Scientist: The target is a response regulator receiver protein from Thermosphaera aggregans, with this sequence: MVGNNIIVVTVGKGWVSSLASSEKLLVYDMDSRKILAEIPSPGINIDVLEDLLDEYDASILVSTSIPEESILAIEEGGVKIHIVKPVKLEEFLENL

The starting design is a minibinder of 81 residues: SRRERIERIRRLLEELRRSEGSDKYDLVLLRVIIELMILLSERARERGRRRSEARAEVWRLYDLAERDPEAFIREVRRVIQ

Structure prediction before any mutation:
Amino acid sequence: MVGNNIIVVTVGKGWVSSLASSEKLLVYDMDSRKILAEIPSPGINIDVLEDLLDEYDASILVSTSIPEESILAIEEGGVKIHIVKPVKLEEFLENL
Amino acid sequence: SRRERIERIRRLLEELRRSEGSDKYDLVLLRVIIELMILLSERARERGRRRSEARAEVWRLYDLAERDPEAFIREVRRVIQ
């Protein structure tokens, strides 16, 4: 039923940001095109990040950069990493 | 509608090709992946297949996009028909 249709976006200061500098994680449902949650970002605390990604059954993590040492752990959890250049959150959402 | 989604994917693939080398490329690619996930998940459910099979196909295509963008475009066009 739920087909891994959740993306998580690292956000800071109204922009899609790096994981390290992010203030919030935005949880977005691809099907409904709605924001399900805005939660405090764990930053580079990978254990907390993995728990959050698992909680929402996230398919894709969108960020401007992810520390190399975190990439393997995230991908092993079944989450694809998609890197974008910095972009205002409003512009990012308008293009979804 | 499914037909509208397939046409949308075709238009996004044209936009993806045009956006190569630009700041927009990764955003357009993400849009293609999102639409593919929705389409293939719906098809899997209708055919009694597991959701994980749709996800695996999308990830295969996503990985292809990094290696060979033109092959990605050709394969997506074949798959969505």

Where does it sit?

Colleague: Its second and third helices lie against the target's strands and a neighboring helix. There the target offers hydrophobic side chains, including M30, I60, V62, F92 and L96, alongside H82 and the charged R33, K80 and K85. However plausible they seem, the structures and binding effects are all computed rather than measured.

Scientist: What does L30I do, in the binder's second helix?

Colleague: Predicted affinity decreases, so the starting design remains the running best. Leucine rests against target I60, V62, H82, F92 and L96, whereas isoleucine misses V62 and L96. The two are the same size, which suggests that shape matters: isoleucine branches closer to the backbone.

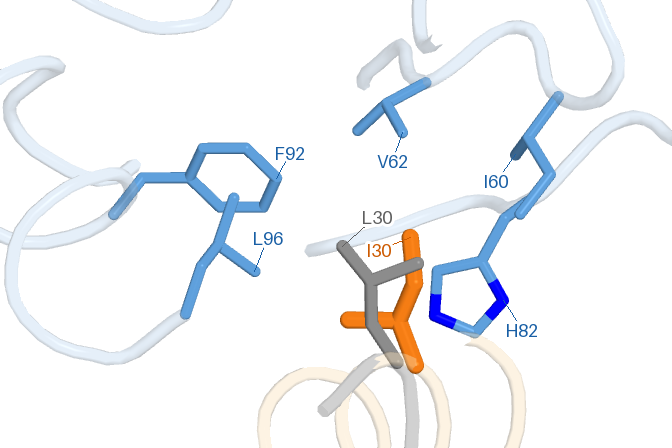
L30I beside target I60, V62, H82, F92 and L96, with the old side chain gray, the new one orange and target residues blue. Here and below, any dashes link polar atoms that lie close in one sampled model; the text goes by what most predictions agree on, which may be fewer bonds.

Scientist: And W59T, in the third helix?

Colleague: It is predicted to be beneficial and becomes the running best. Tryptophan lies against target S59, I60 and K80, while threonine only grazes K80. However, binder M37 now meets target N5 and M30, and binder S41 hydrogen-bonds to that N5, although binder L30 leaves target I60. Removing the bulky ring may let the second helix settle differently.

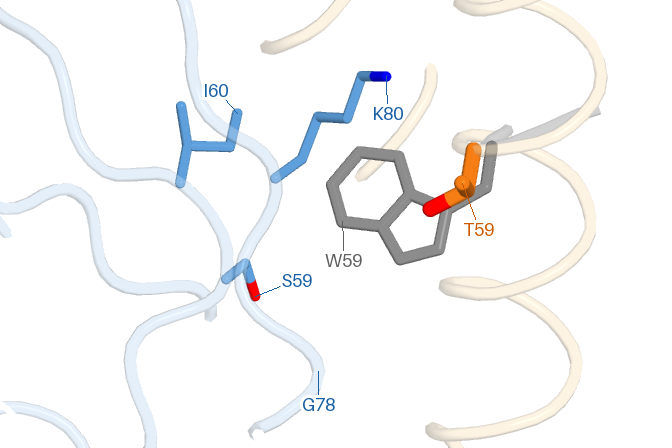
W59T with target S59, I60, G78 and K80.

Scientist: With T59 in place, how does D63S fare, a turn further along?

Colleague: Predicted affinity decreases, and aspartate stays. It forms a salt bridge with target K80, whereas serine finds no lasting partner. Binder E66 takes up that lysine, apparently without making up the loss, and binder R51 loses its hydrogen bond to the backbone of target N4.

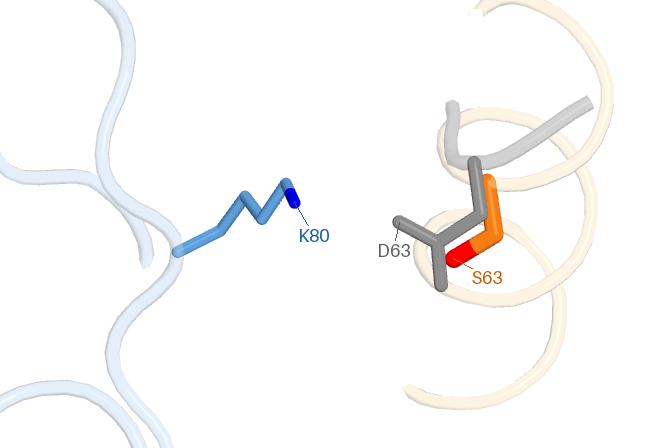
D63S with target K80.

Scientist: What about E35R, in the second helix?

Colleague: That is predicted to be neutral and is not carried forward. The salt bridge to target R33 gives way to neighboring positive charges. In possible compensation, the new arginine hydrogen-bonds to the backbone of target L96, and binder L30 regains target I60.

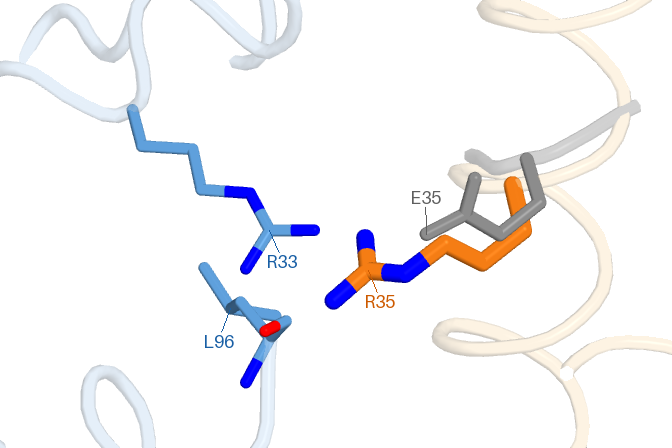
E35R with target R33 and L96.

Scientist: What happens with L30V?

Colleague: Predicted affinity decreases sharply, so leucine stays. It touches target V62, H82, F92 and L96 in the running best, but the valine design cannot be placed reliably. Valine is shorter and branches early like isoleucine, so it probably fills this patch poorly.

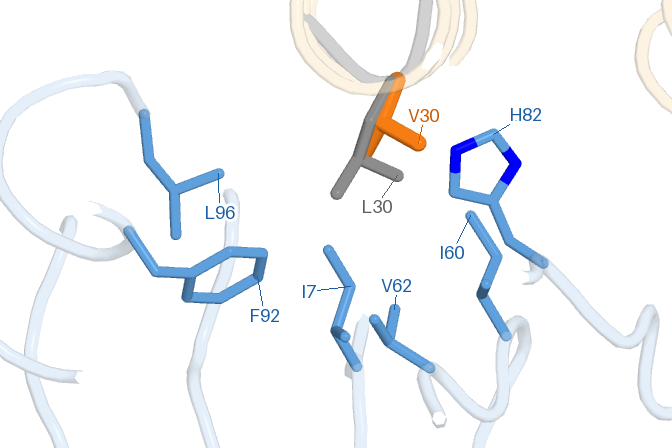
L30V laid onto the earlier design's pose, with target I7, I60, V62, H82, F92 and L96.

Scientist: And I38E/R51W, across the second and third helices?

Colleague: The pair is predicted to be strongly deleterious and is dropped. Binder I38 rests on target M30 and D31; glutamate instead puts a negative charge near that aspartate. Binder R51 hydrogen-bonds to target N5 and the backbone of G3 and N4, while tryptophan merely leans on N5. Charge repulsion and lost hydrogen bonds could both contribute, and this design cannot separate them.

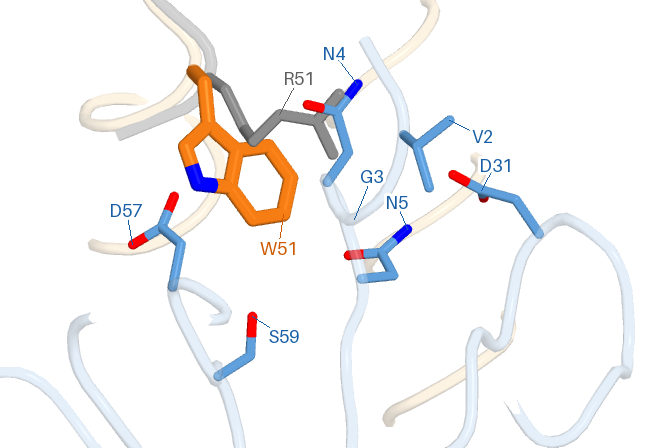
R51W with target V2, G3, N4, N5, D31, D57 and S59.

Scientist: How does L30E compare with the running best?

Colleague: There is a large decrease in predicted affinity, and leucine is retained. No dependable binding arrangement emerges. Burying a carboxylate among target V62, F92 and L96 would mean stripping away its water with little in return, a likely reason.

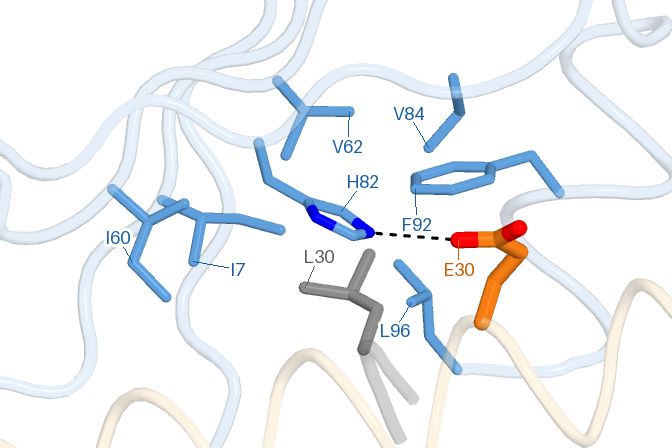
L30E with target I7, I60, V62, H82, V84, F92 and L96.

Scientist: What about R31A/R55K, also across the second and third helices?

Colleague: Predicted affinity increases, and both substitutions join W59T in the running best. Binder R31 hydrogen-bonds to the backbone of target N95, which alanine hardly reaches. At binder position 55, lysine keeps the contact with target S59 and the hydrogen bond to the G78 backbone, but gives up the D57 salt bridge and the bond to the A58 backbone.

Meanwhile, binder R8 bonds to the backbone of target L96, binder L30 regains target I60, and binder E66 pairs with target K80. Those gains may outweigh the losses, but neither substitution can take the credit alone.

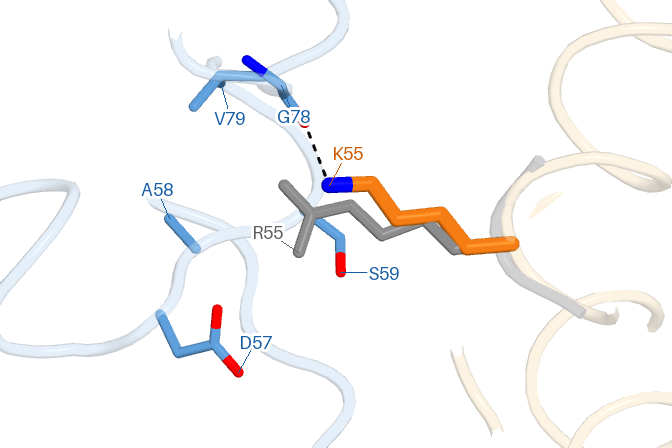
R55K with target D57, A58, S59, G78 and V79.

Scientist: On that background, what does M37L do in the second helix?

Colleague: Predicted affinity is essentially unchanged, so methionine stays. Both side chains touch target M30, with leucine exchanging target N5 for I60. One hydrophobic residue seems to serve about as well as the other.

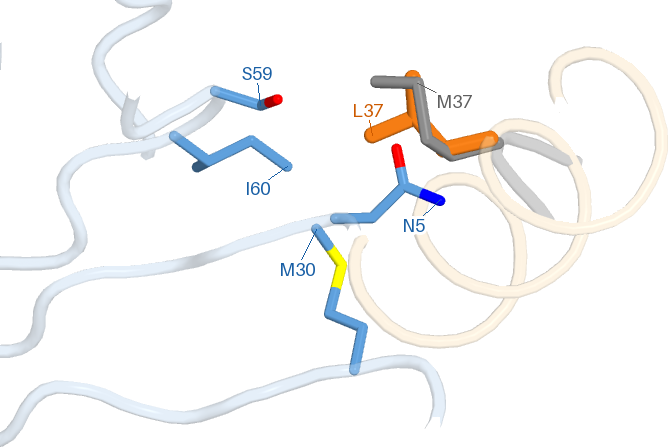
M37L with target N5, M30, S59 and I60.

Scientist: And L27P/R51E?

Colleague: It is predicted to be highly deleterious, and neither is kept. In the running best, binder L27 covers target V84, F92 and N95, while binder R51 engages target G3, N4 and N5. The variant has no trustworthy placement. Proline could distort the second helix, and glutamate reverses the charge at 51, so either or both may be responsible.

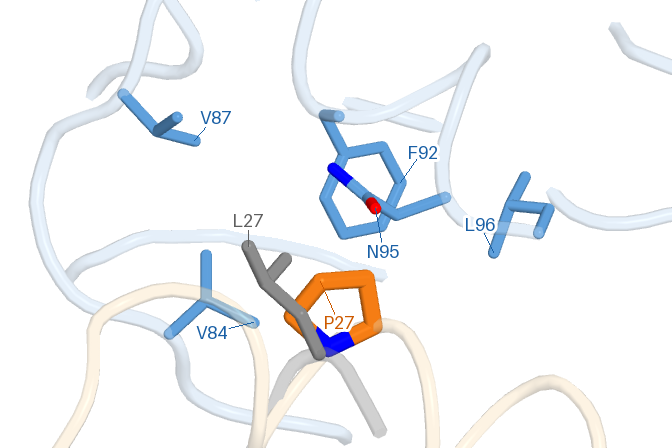
L27P with target V84, V87, F92, N95 and L96.

Scientist: What is the outcome for L30R?

Colleague: Predicted affinity decreases steeply, and the running best stands. Leucine's fit against target I60, V62, H82, F92 and L96 gives way to an uncertain arrangement. Arginine is probably too long and polar here. Along with the isoleucine, valine and glutamate designs, this suggests a need for both leucine's hydrophobicity and its shape.

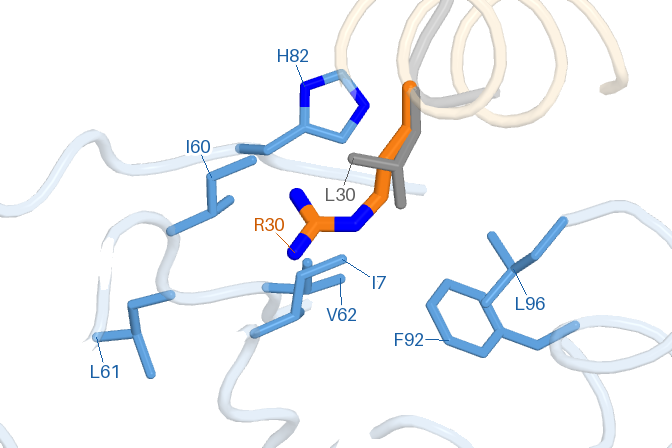
L30R laid onto the earlier design's pose, with target I7, I60, L61, V62, H82, F92 and L96.

Scientist: How about I34Q, a turn along the same helix?

Colleague: It is predicted to be strongly deleterious and is set aside. Isoleucine nestles against target I7, M30 and L96. Glutamine loses I7, and binder L30 also slips off target I60 and V62. A polar amide seems ill suited to this oily surface and may disturb the neighboring packing.

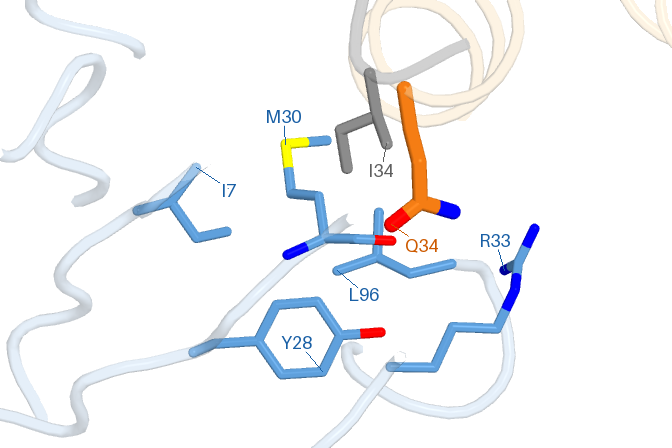
I34Q with target I7, Y28, M30, R33 and L96.

Scientist: And I34L?

Colleague: Predicted affinity decreases, though less than with glutamine, so isoleucine stays. Leucine still reaches target I7, M30 and L96, so the local contacts do not explain the result. Binder K55 does lose target S59 and G78, hinting that the altered shape shifts the binder.

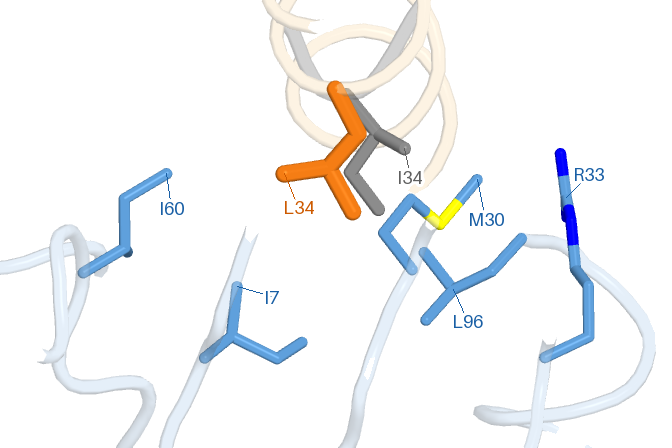
I34L with target I7, M30, R33, I60 and L96.

Scientist: What does R8Q/S41A do, in the first and second helices?

Colleague: The combination is predicted to be deleterious and is not kept. Glutamine removes a positive charge near target R33, but also the hydrogen bond to the target's L96 backbone. Alanine loses serine's faint contact with target N5. Binder M37 and I38 also let go of target N5 and D31, respectively. Small losses may add up, with each substitution's share unknown.

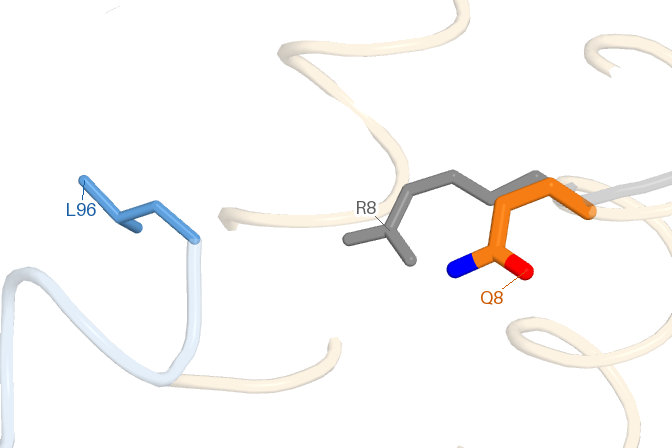
R8Q with target L96.

Scientist: What about A31L, in the second helix?

Colleague: Predicted affinity decreases, leaving alanine in place. Where alanine just brushes target N95, leucine presses on target L96. However, binder R8 and L30 both lose L96, and binder L27 loses target V84. The added leucine may compete with its neighbors for the same surface.

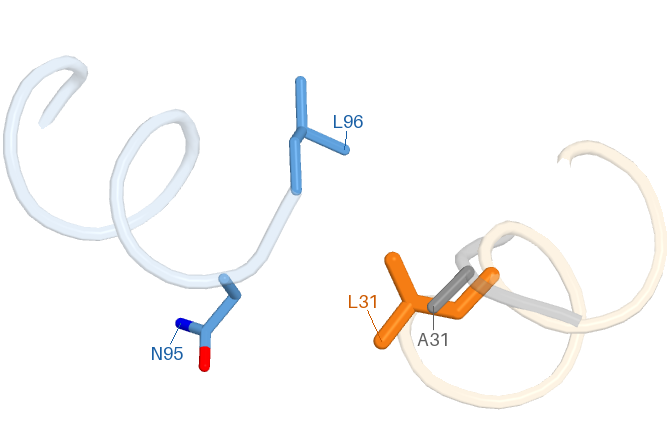
A31L with target N95 and L96.

Scientist: And K24L, near the start of that helix?

Colleague: It is predicted to be neutral, and lysine stays. Lysine only skims target E91 and N95, and leucine makes no persistent contact, so this position appears peripheral.

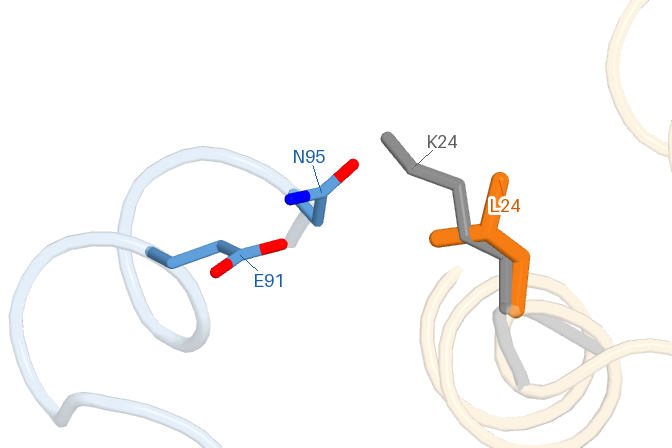
K24L with target E91 and N95.

Scientist: How does L29F fare, in the same helix?

Colleague: Predicted affinity increases, making this the running best. Both side chains lie against target H82, but an aromatic ring may offer the histidine a broader face. Hydrogen bonds also appear from binder Y62 to the backbone of target I81 and from binder S41 to target N5, so some benefit may be indirect.

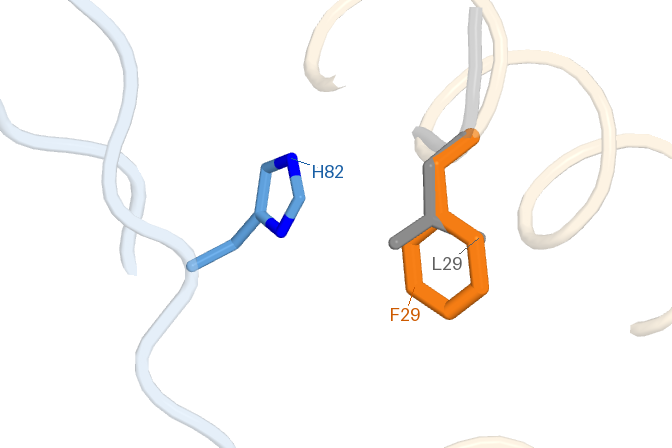
L29F with target H82.

Scientist: With F29 carried forward, what does R51N do?

Colleague: Predicted affinity holds about level, and arginine is retained. Asparagine gives up the packing against target G3 and N4 and a salt bridge to D57. It keeps the hydrogen bond to the target's N4 backbone and adds one to N5, so a smaller polar residue appears sufficient beside this loop.

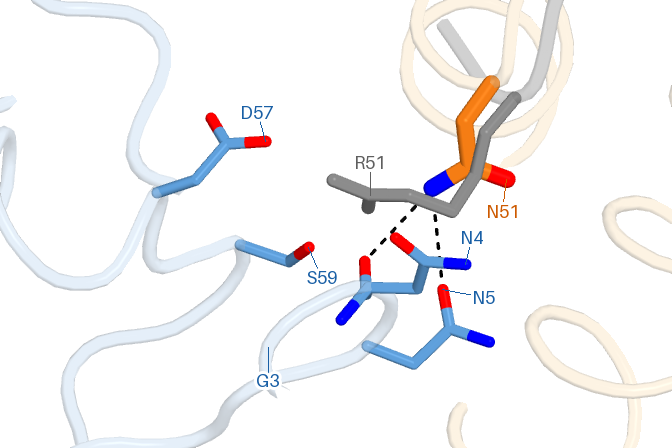
R51N with target G3, N4, N5, D57 and S59.

Scientist: And I38K?

Colleague: It is predicted to be severely deleterious, so isoleucine stays. Lysine still touches target M30 and even bonds to its backbone, but it loses target D31 and brings positive charge near R33. The binder's S41 hydrogen bond and E66 salt bridge also disappear. With target D31 and R33 both nearby, either charge may meet repulsion here, although glutamate appears only together with R51W.

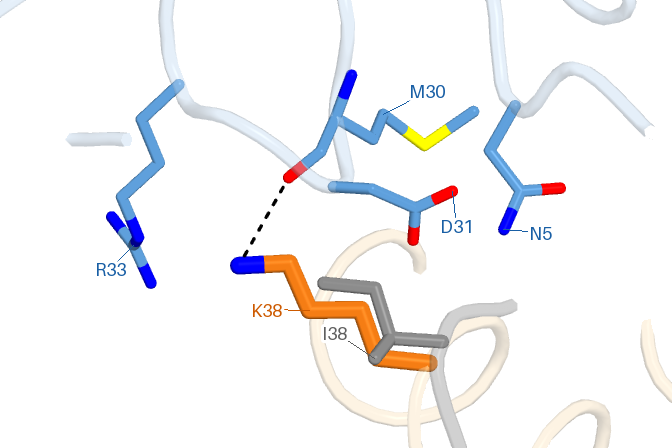
I38K with target N5, M30, D31 and R33.

Scientist: Which design is best overall?

Colleague: The one carrying L29F/R31A/R55K/W59T: SRRERIERIRRLLEELRRSEGSDKYDLVFLAVIIELMILLSERARERGRRRSEAKAEVTRLYDLAERDPEAFIREVRRVIQ

Its predicted affinity increases greatly over the start, and its interface is modelled with confidence.

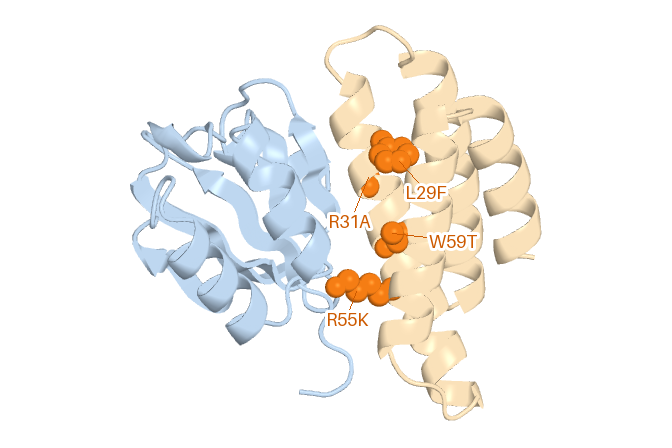
The whole final complex, with the target pale blue, the binder pale orange and side chains that differ from the start as orange spheres.

Scientist: So what does this target want from a binder?

Colleague: The predictions favor a closely fitted hydrophobic face on the second helix: leucine at 30 against target H82, F92 and L96, isoleucine at 34 against target I7, M30 and L96, and isoleucine at 38 against target M30. Binder L27 extends that face, phenylalanine at 29 suits target H82, and position 37 accepts methionine or leucine.

On the third helix, they favor aspartate at 63 for target K80, a hydrogen-bonding arginine or asparagine at 51, and threonine over tryptophan at 59. Alanine at 31 and lysine at 55 are favored as a pair. They argue against charged or polar residues at binder positions 30, 34 and 38, even conservative changes of shape at 30 and 34, leucine at 31, and probably proline within the second helix.